Nanobody substitutions against stonustoxin subunit beta

Target, stonustoxin subunit beta from Clupeocephala (possibly one domain of it): MEVIEDQSHPDHPERFDSWVQVLCREGLTGRCYWEVEWRGAVTIGVTYRGITRRGRGYDSLLGFNNKSWSLKCYDDGYTAFYNDSSTVIPLLPSVSTRVGVYVDRPAGSLSFYTVSPGVGGSSHTLTLIHTFSTTFTQEDLLPGFGLYGPGSSVSLCVL

Starting nanobody, numbered sequentially along the chain: QVQLVETGGGLVQAGGSLRLSCVASGGDFSNIAMGWFRQAPGKERDFVAGINWTFGITYYQDSVKGRFTISRDNAKNTVYLQMNSLKPEDTAVYYCKARLLPFYNIDTVNDVWGRGTLVTVSS

The predicted pose of the binder on its target:
Amino acid sequence: MEVIEDQSHPDHPERFDSWVQVLCREGLTGRCYWEVEWRGAVTIGVTYRGITRRGRGYDSLLGFNNKSWSLKCYDDGYTAFYNDSSTVIPLLPSVSTRVGVYVDRPAGSLSFYTVSPGVGGSSHTLTLIHTFSTTFTQEDLLPGFGLYGPGSSVSLCVL
Amino acid sequence: QVQLVETGGGLVQAGGSLRLSCVASGGDFSNIAMGWFRQAPGKERDFVAGINWTFGITYYQDSVKGRFTISRDNAKNTVYLQMNSLKPEDTAVYYCKARLLPFYNIDTVNDVWGRGTLVTVSS
Repeated sequence: MEVIEDQSHPDHPERFDSWVQVLCREGLTGRCYWEVEWRGAVTIGVTYRGITRRGRGYDSLLGFNNKSWSLKCYDDGYTAFYNDSSTVIPLLPSVSTRVGVYVDRPAGSLSFYTVSPGVGGSSHTLTLIHTFSTTFTQEDLLPGFGLYGPGSSVSLCVL
Repeated sequence: QVQLVETGGGLVQAGGSLRLSCVASGGDFSNIAMGWFRQAPGKERDFVAGINWTFGITYYQDSVKGRFTISRDNAKNTVYLQMNSLKPEDTAVYYCKARLLPFYNIDTVNDVWGRGTLVTVSS
């Protein structure tokens, strides 16, 4: 499943009926890492499968409930969300629209990084944006994405 | 430490098929993506096909769409390239590339290349 740009949303179990948000179908196990290229105003997150999918309440908004965690990315910074908590992170000195997401289920961590080229171009530097620490249950844990502005886009990085 | 091993190259007549395989091994890592590039004589190395590892989403150069199919085996950290309806212009050395996060070093993501496998398509 690929999220590229703001798109119409047919009713589907892995989609939300009110928010412009989508979830990947495949559950995360062990230690997983993926990279996302973003533009405009987007949310990158992780959620338990059981998150509410209907309505405009916070219980269906990634990061605004106790079932999900998110990083909102926009031109001048990031904000991390979990439940009733938020943390504002200013845009880091490197100019990067690429974000890495690392989940370590055994360790109970979810971390977000900027990804930028290192010297020579074959090694890419991860600079930490934010880490959530928690005890993950056995419930399936899924990546998720949201779009919140005109001209916004999010896509999975390849090679 | 991490090594990519390509297999499956060879000589084939135009219109024929080949299947390439690439295995990533030699470490404890998160595989972010794997794919194939090719380099024809006198040309730069060009993207052919790739797969995002976590989500299984595939990407293709326009000239190979409909003829080549990339797939993966998660358990083996292996990517395959099925090449059908081969043309003489597909003749090249095919290189496997992987993008990896080594778990012993979370501050970098590394690009790793295989040694390449030659595909020759005769007229």

All structures and binding effects here are computed estimates, and only experiments could confirm them.

1. Q: What does Lys97Asn + Ala98Glu do at the base of CDR3? A: Predicted affinity decreases sharply. In the template, the starting design, Lys97 lies against target Leu159, which Ala98 only grazes. Shortening the lysine or adding an acid beside this hydrophobic residue may be costly, but the mutant cannot be placed reliably on the target.

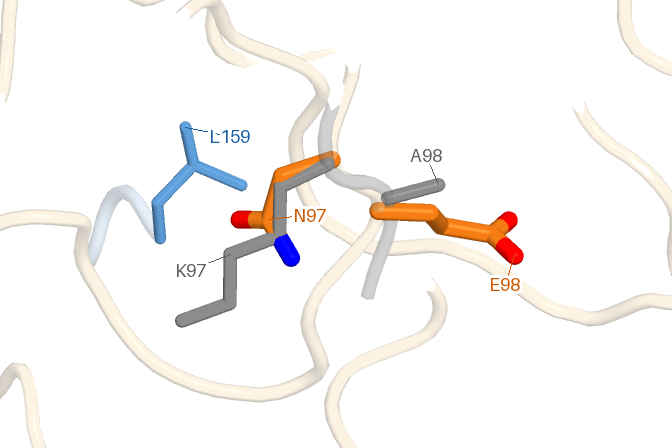
Lys97Asn + Ala98Glu overlaid on the template's pose near target Leu159, with old side chains gray, new ones orange and target residues blue. Throughout, dashed lines are the polar contacts of just the one model drawn; the text goes by what most predictions agree on, which may be fewer bonds.

2. Q: How does Thr54Val in CDR2 fare? A: This mutant is expected to be a much weaker binder. Thr54 hydrogen-bonds to the backbone of target Tyr33, and valine has a similar shape without the hydroxyl. With no dependable model of the new complex, it is unclear whether that explains the drop.

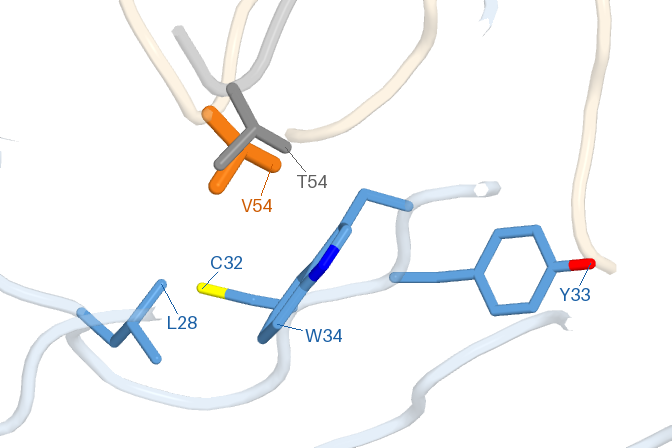
Thr54Val beside target Leu28, Cys32, Tyr33 and Trp34.

3. Q: What about Met34Tyr + Phe55Asn + Thr108Trp, one in each CDR? A: The combination is predicted to be highly deleterious, and its binding position is uncertain. Phe55 rests against target Cys24, Trp34, Pro143 and Leu156, a hydrophobic patch that probably suits asparagine poorly. The other two substitutions add bulk where there was little contact and could share the blame.

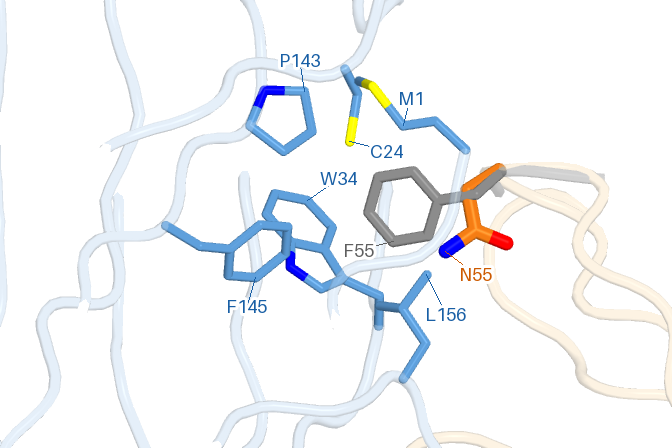
Phe55Asn overlaid on the template's pose near target Cys24, Trp34, Pro143 and Leu156.

4. Q: What follows from Ile32Val + Met34Ala in CDR1 and Asn52Ala in CDR2? A: Predicted affinity decreases. Val32 keeps the contact with target Tyr33 and adds Glu35, while position 34 remains peripheral. Ala52 cannot make the asparagine's hydrogen bond to the target Cys157 backbone. That is the visible loss, though no substitution is tested alone.

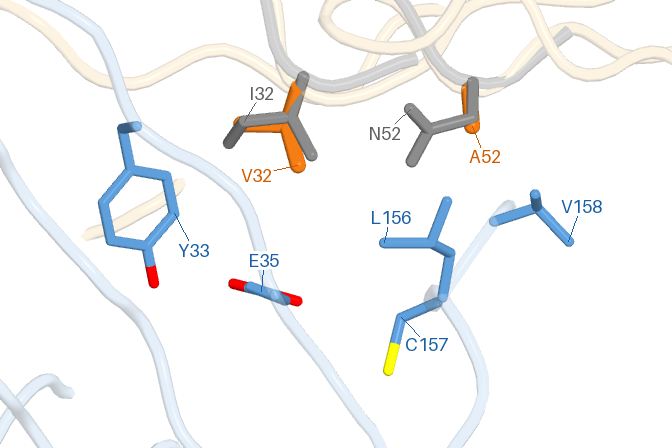
Ile32Val and Asn52Ala near target Tyr33, Glu35, Cys157 and Val158.

5. Q: How does Ile32Lys + Phe103Gly, in CDR1 and CDR3, compare? A: It is predicted to weaken binding greatly. Ile32 sits against target Tyr33, and Phe103 against target Arg31. No trustworthy arrangement emerges for the mutant, but a charge at one packing position and the loss of a side chain at the other are both plausible causes.

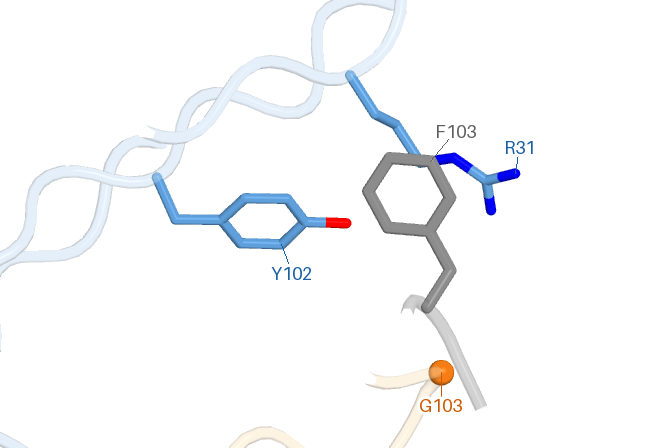
Phe103Gly beside target Arg31 and Tyr102.

6. Q: What is the effect of Arg99Pro + Ile106Val in CDR3? A: The pair is predicted to be very harmful, leaving the complex ill defined. Arg99 forms a salt bridge with target Glu35 and a hydrogen bond to His124, although it is close to the like-charged Arg98. Proline cannot replace these bonds and may distort the loop. Valine might also fall short of target Tyr102 and Tyr113, which Ile106 reaches.

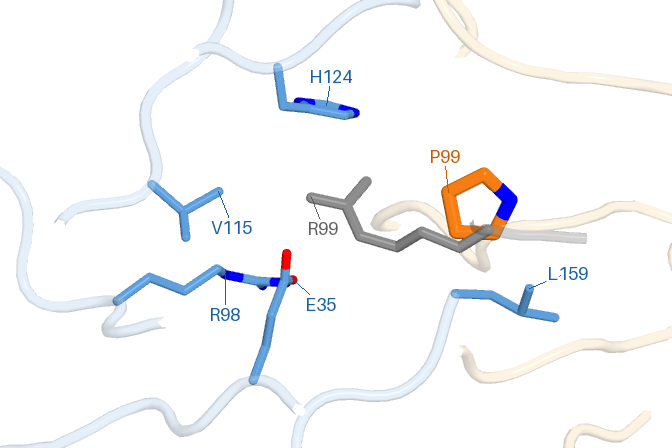
Arg99Pro overlaid on the template's pose near target Glu35, Arg98 and His124.

7. Q: What comes of Ala33Val in CDR1 with Asn110Leu in CDR3? A: Predicted affinity increases, and this mutant becomes the template. Val33 offers more hydrophobic surface to target Val158 and Leu159, while Leu110 trades a hydrogen bond to target Ser123 for packing. Binder Ser30 now touches target Tyr33, and binder Tyr59 bonds to the Leu159 backbone, although Thr54 loses its hydrogen bond. Closer packing at either site may account for the gain.

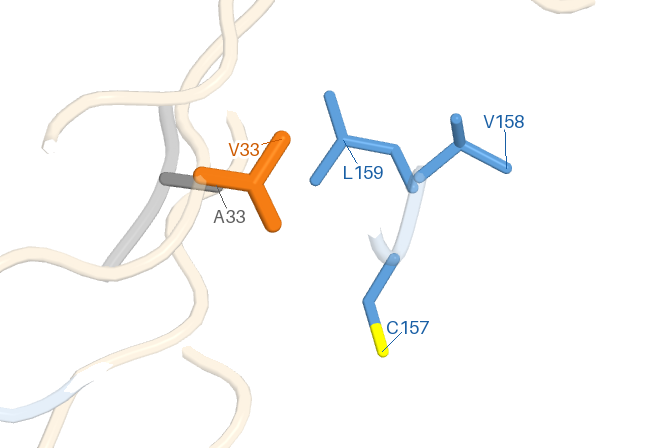
Ala33Val beside target Cys157, Val158 and Leu159.

8. Q: And Gly35Met + Ile106Met, in CDR1 and CDR3? A: A far weaker binder is expected, with no well-defined placement. Gly35 has only marginal contact with target Leu159, and there may be no room for methionine. Position 106 exchanges a branched side chain against target Tyr102 for a more flexible one. The Val33 + Leu110 template stays.

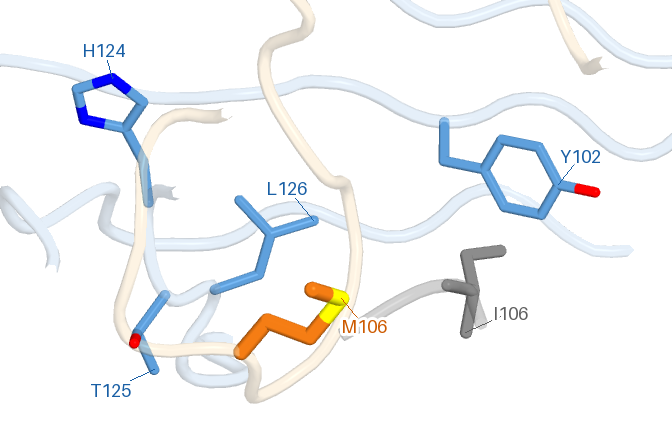
Ile106Met overlaid on the template's pose near target Tyr102, His124, Thr125 and Leu126.

9. Q: What does Phe103Leu do in CDR3? A: It is predicted to be beneficial and is carried forward. Leucine meets target Arg31 and Tyr102 just as phenylalanine does, so the ring appears dispensable. Binder Ile106 regains contact with target Tyr113, while Ser30 stops packing against target Tyr33. The smaller side chain may let the loop settle more closely.

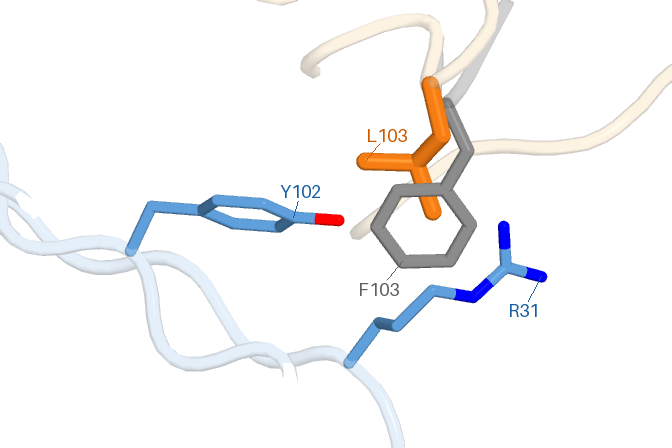
Phe103Leu beside target Arg31 and Tyr102.

10. Q: How does Ser30Ile + Met34Ala in CDR1 perform? A: The mutant is expected to be a stronger binder and is the new template. Ser30 hydrogen-bonds to the target Tyr33 backbone, whereas Ile30 spreads across target Arg31, Cys32, Tyr33 and Tyr102. Position 34 stays peripheral, so this packing is the likelier source of the gain. It comes despite losing two nonpolar contacts and binder Asn52's bond to target Cys157, which suggests that bond is not essential.

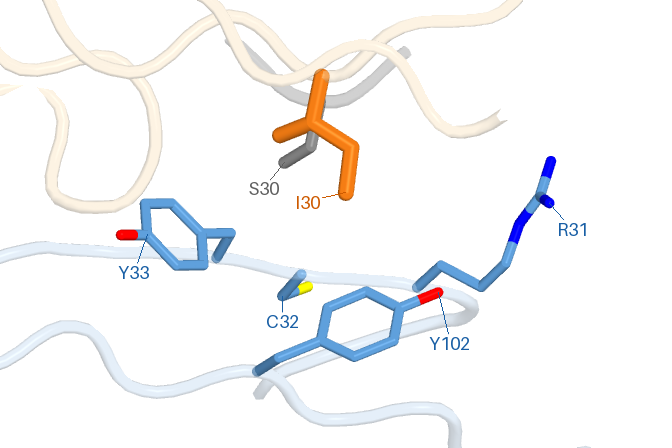
Ser30Ile beside target Arg31, Cys32, Tyr33 and Tyr102.

11. Q: What happens with Ile32Phe in CDR1 and Asp111Tyr in CDR3? A: Predicted affinity decreases steeply. Phe32 still touches target Tyr33 and Glu35, and Tyr111 keeps the hydrogen bonds to target Ser122 and His124. Binder Arg99 and Leu101 gain contacts, while Tyr59, Val109 and Leu110 lose some. The two rings may shift their neighbors, but the contacts do not explain so large a drop.

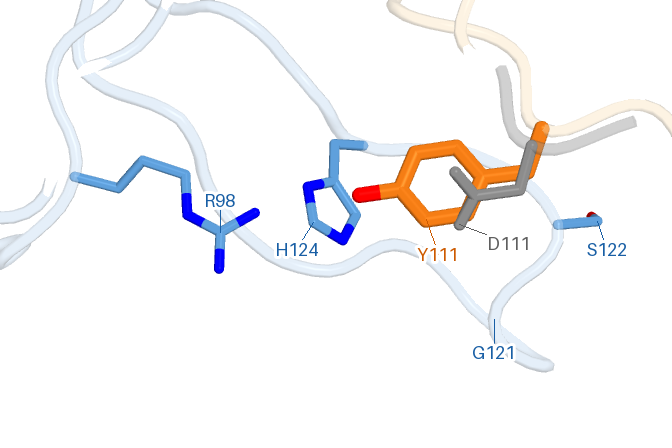
Asp111Tyr near target Arg98, Gly121, Ser122 and His124.

12. Q: What about Phe55Tyr in CDR2 with Val109Glu in CDR3? A: This is predicted to weaken binding. Tyr55 keeps the hydrophobic contacts and adds a hydrogen bond to target Trp34. Glu109 bonds to target Tyr33, where valine packs, but brings its charge close to target Glu35. Binder Arg99 loses its salt bridge to Glu35, and Asp111 its backbone bond to target Ser122. Repulsion is a likely cause, though the tyrosine may contribute.

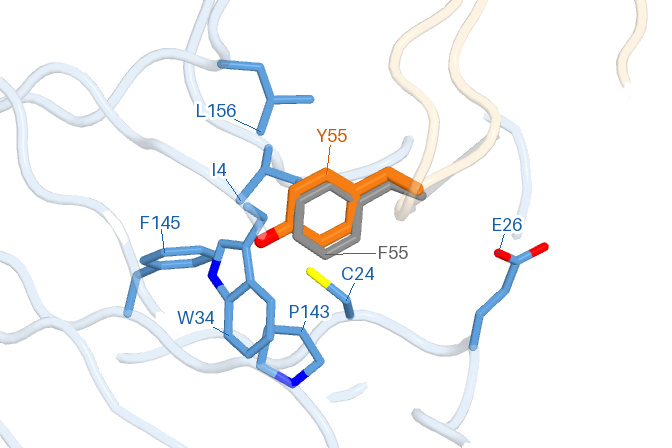
Phe55Tyr near target Cys24, Trp34, Pro143 and Leu156.

13. Q: How does Thr54Ile + Asp107Phe, in CDR2 and CDR3, turn out? A: It is predicted to be deleterious. Ile54 touches target Leu28, Cys32 and Trp34 but lacks the bond to the Tyr33 backbone that Thr54 again makes in this template. Phe107 keeps the backbone bond to target Leu126 and adds nothing. Binder Asp28 loses a salt bridge to target Arg31, and Leu103 and Ile106 lose contact with target Tyr102 and Tyr113, respectively. The added bulk may displace the loops.

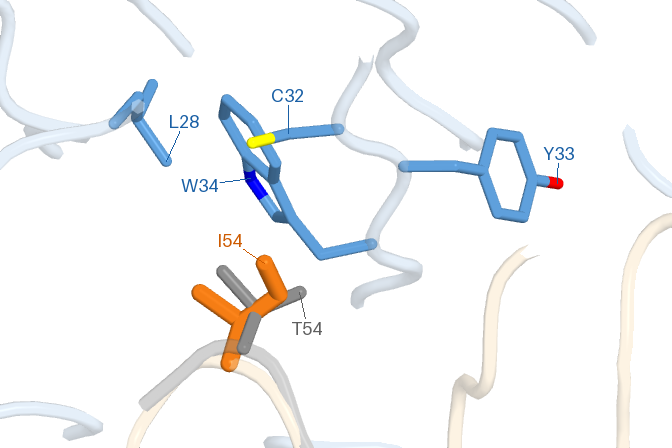
Thr54Ile beside target Leu28, Cys32, Tyr33 and Trp34.

14. Q: What results from Asn31Ile + Thr54Val + Asp107Thr, across the three CDRs? A: The set is predicted to be helpful and replaces the template. Position 31 has no lasting target contact before or after, and Thr107 preserves the backbone bond to target Leu126. Val54 gives up the hydrogen bond but stays against target Trp34. These contacts do not explain the gain. Since Thr54Val alone fares so poorly in mutant 2, its effect apparently depends on the surrounding sequence.

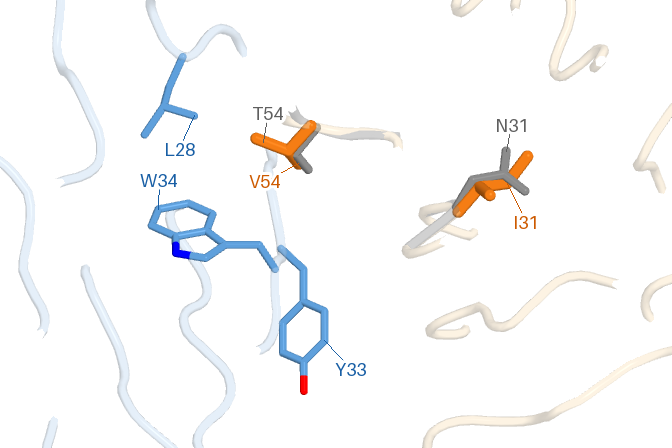
Thr54Val and Asn31Ile, shown with target Leu28, Tyr33 and Trp34.

15. Q: What does Phe55Ile do in CDR2? A: Predicted affinity decreases, so Phe55 stays. Isoleucine still meets target Cys24, Trp34 and Leu156 but no longer reaches Pro143. Binder Ile57 gains contact with Leu156, while Val33 loses target Val158. The phenyl ring probably fills this patch more completely.

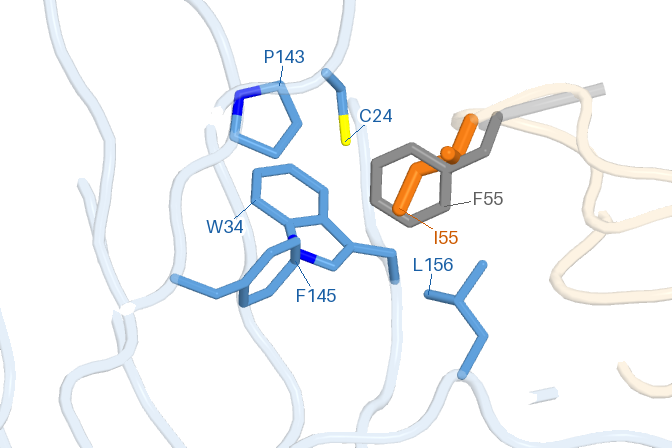
Phe55Ile near target Cys24, Trp34, Pro143 and Leu156.

The best design is mutant 14, which is expected to be a much stronger binder than the start and has a confidently modelled interface. It carries Ser30Ile + Asn31Ile + Ala33Val + Met34Ala + Thr54Val + Phe103Leu + Asp107Thr + Asn110Leu.

Final sequence: QVQLVETGGGLVQAGGSLRLSCVASGGDFIIIVAGWFRQAPGKERDFVAGINWVFGITYYQDSVKGRFTISRDNAKNTVYLQMNSLKPEDTAVYYCKARLLPLYNITTVLDVWGRGTLVTVSS

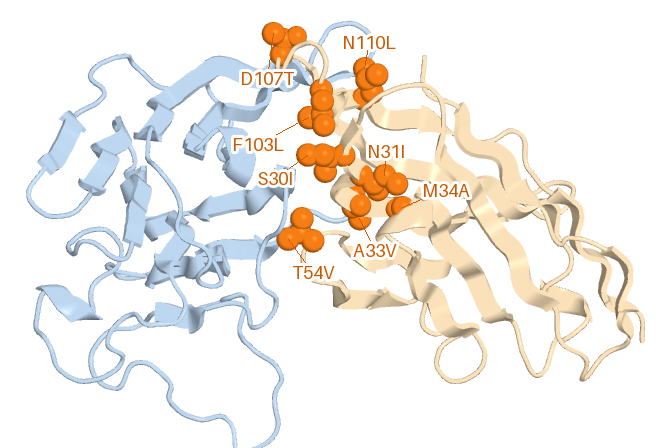
The final complex, with the target pale blue, the binder pale orange and side chains that differ from the start as orange spheres.

Against this target, the predictions favor hydrophobic side chains of well-matched size. Binder position 55 does best with phenylalanine in the patch around target Trp34, and position 103 prefers leucine to phenylalanine beside target Arg31 and Tyr102. Binder Ile30, Ile32, Leu101 and Val109 surround target Tyr33, and Ile106 meets target Tyr102 and Tyr113. Binder Val33, Phe37, Tyr59 and Lys97 hold the target's end at Val158 and Leu159.

In CDR3, the favored design keeps backbone hydrogen bonds from binder positions 107, 109 and 111 to target Leu126, His124 and Ser122, with Leu110 against target Ser123. Several starting polar contacts, including the Arg99 salt bridge, are absent from the final model and appear less important.

The predictions disfavor isoleucine at binder position 55. With less certainty, because these substitutions come in groups, they also disfavor a polar residue at 55, an acid at 109 near target Glu35, charge or a ring at 32, proline at 99, glycine at 103, and replacing Lys97 or Ile106. The same goes for large side chains at 35, 107, 108 and 111.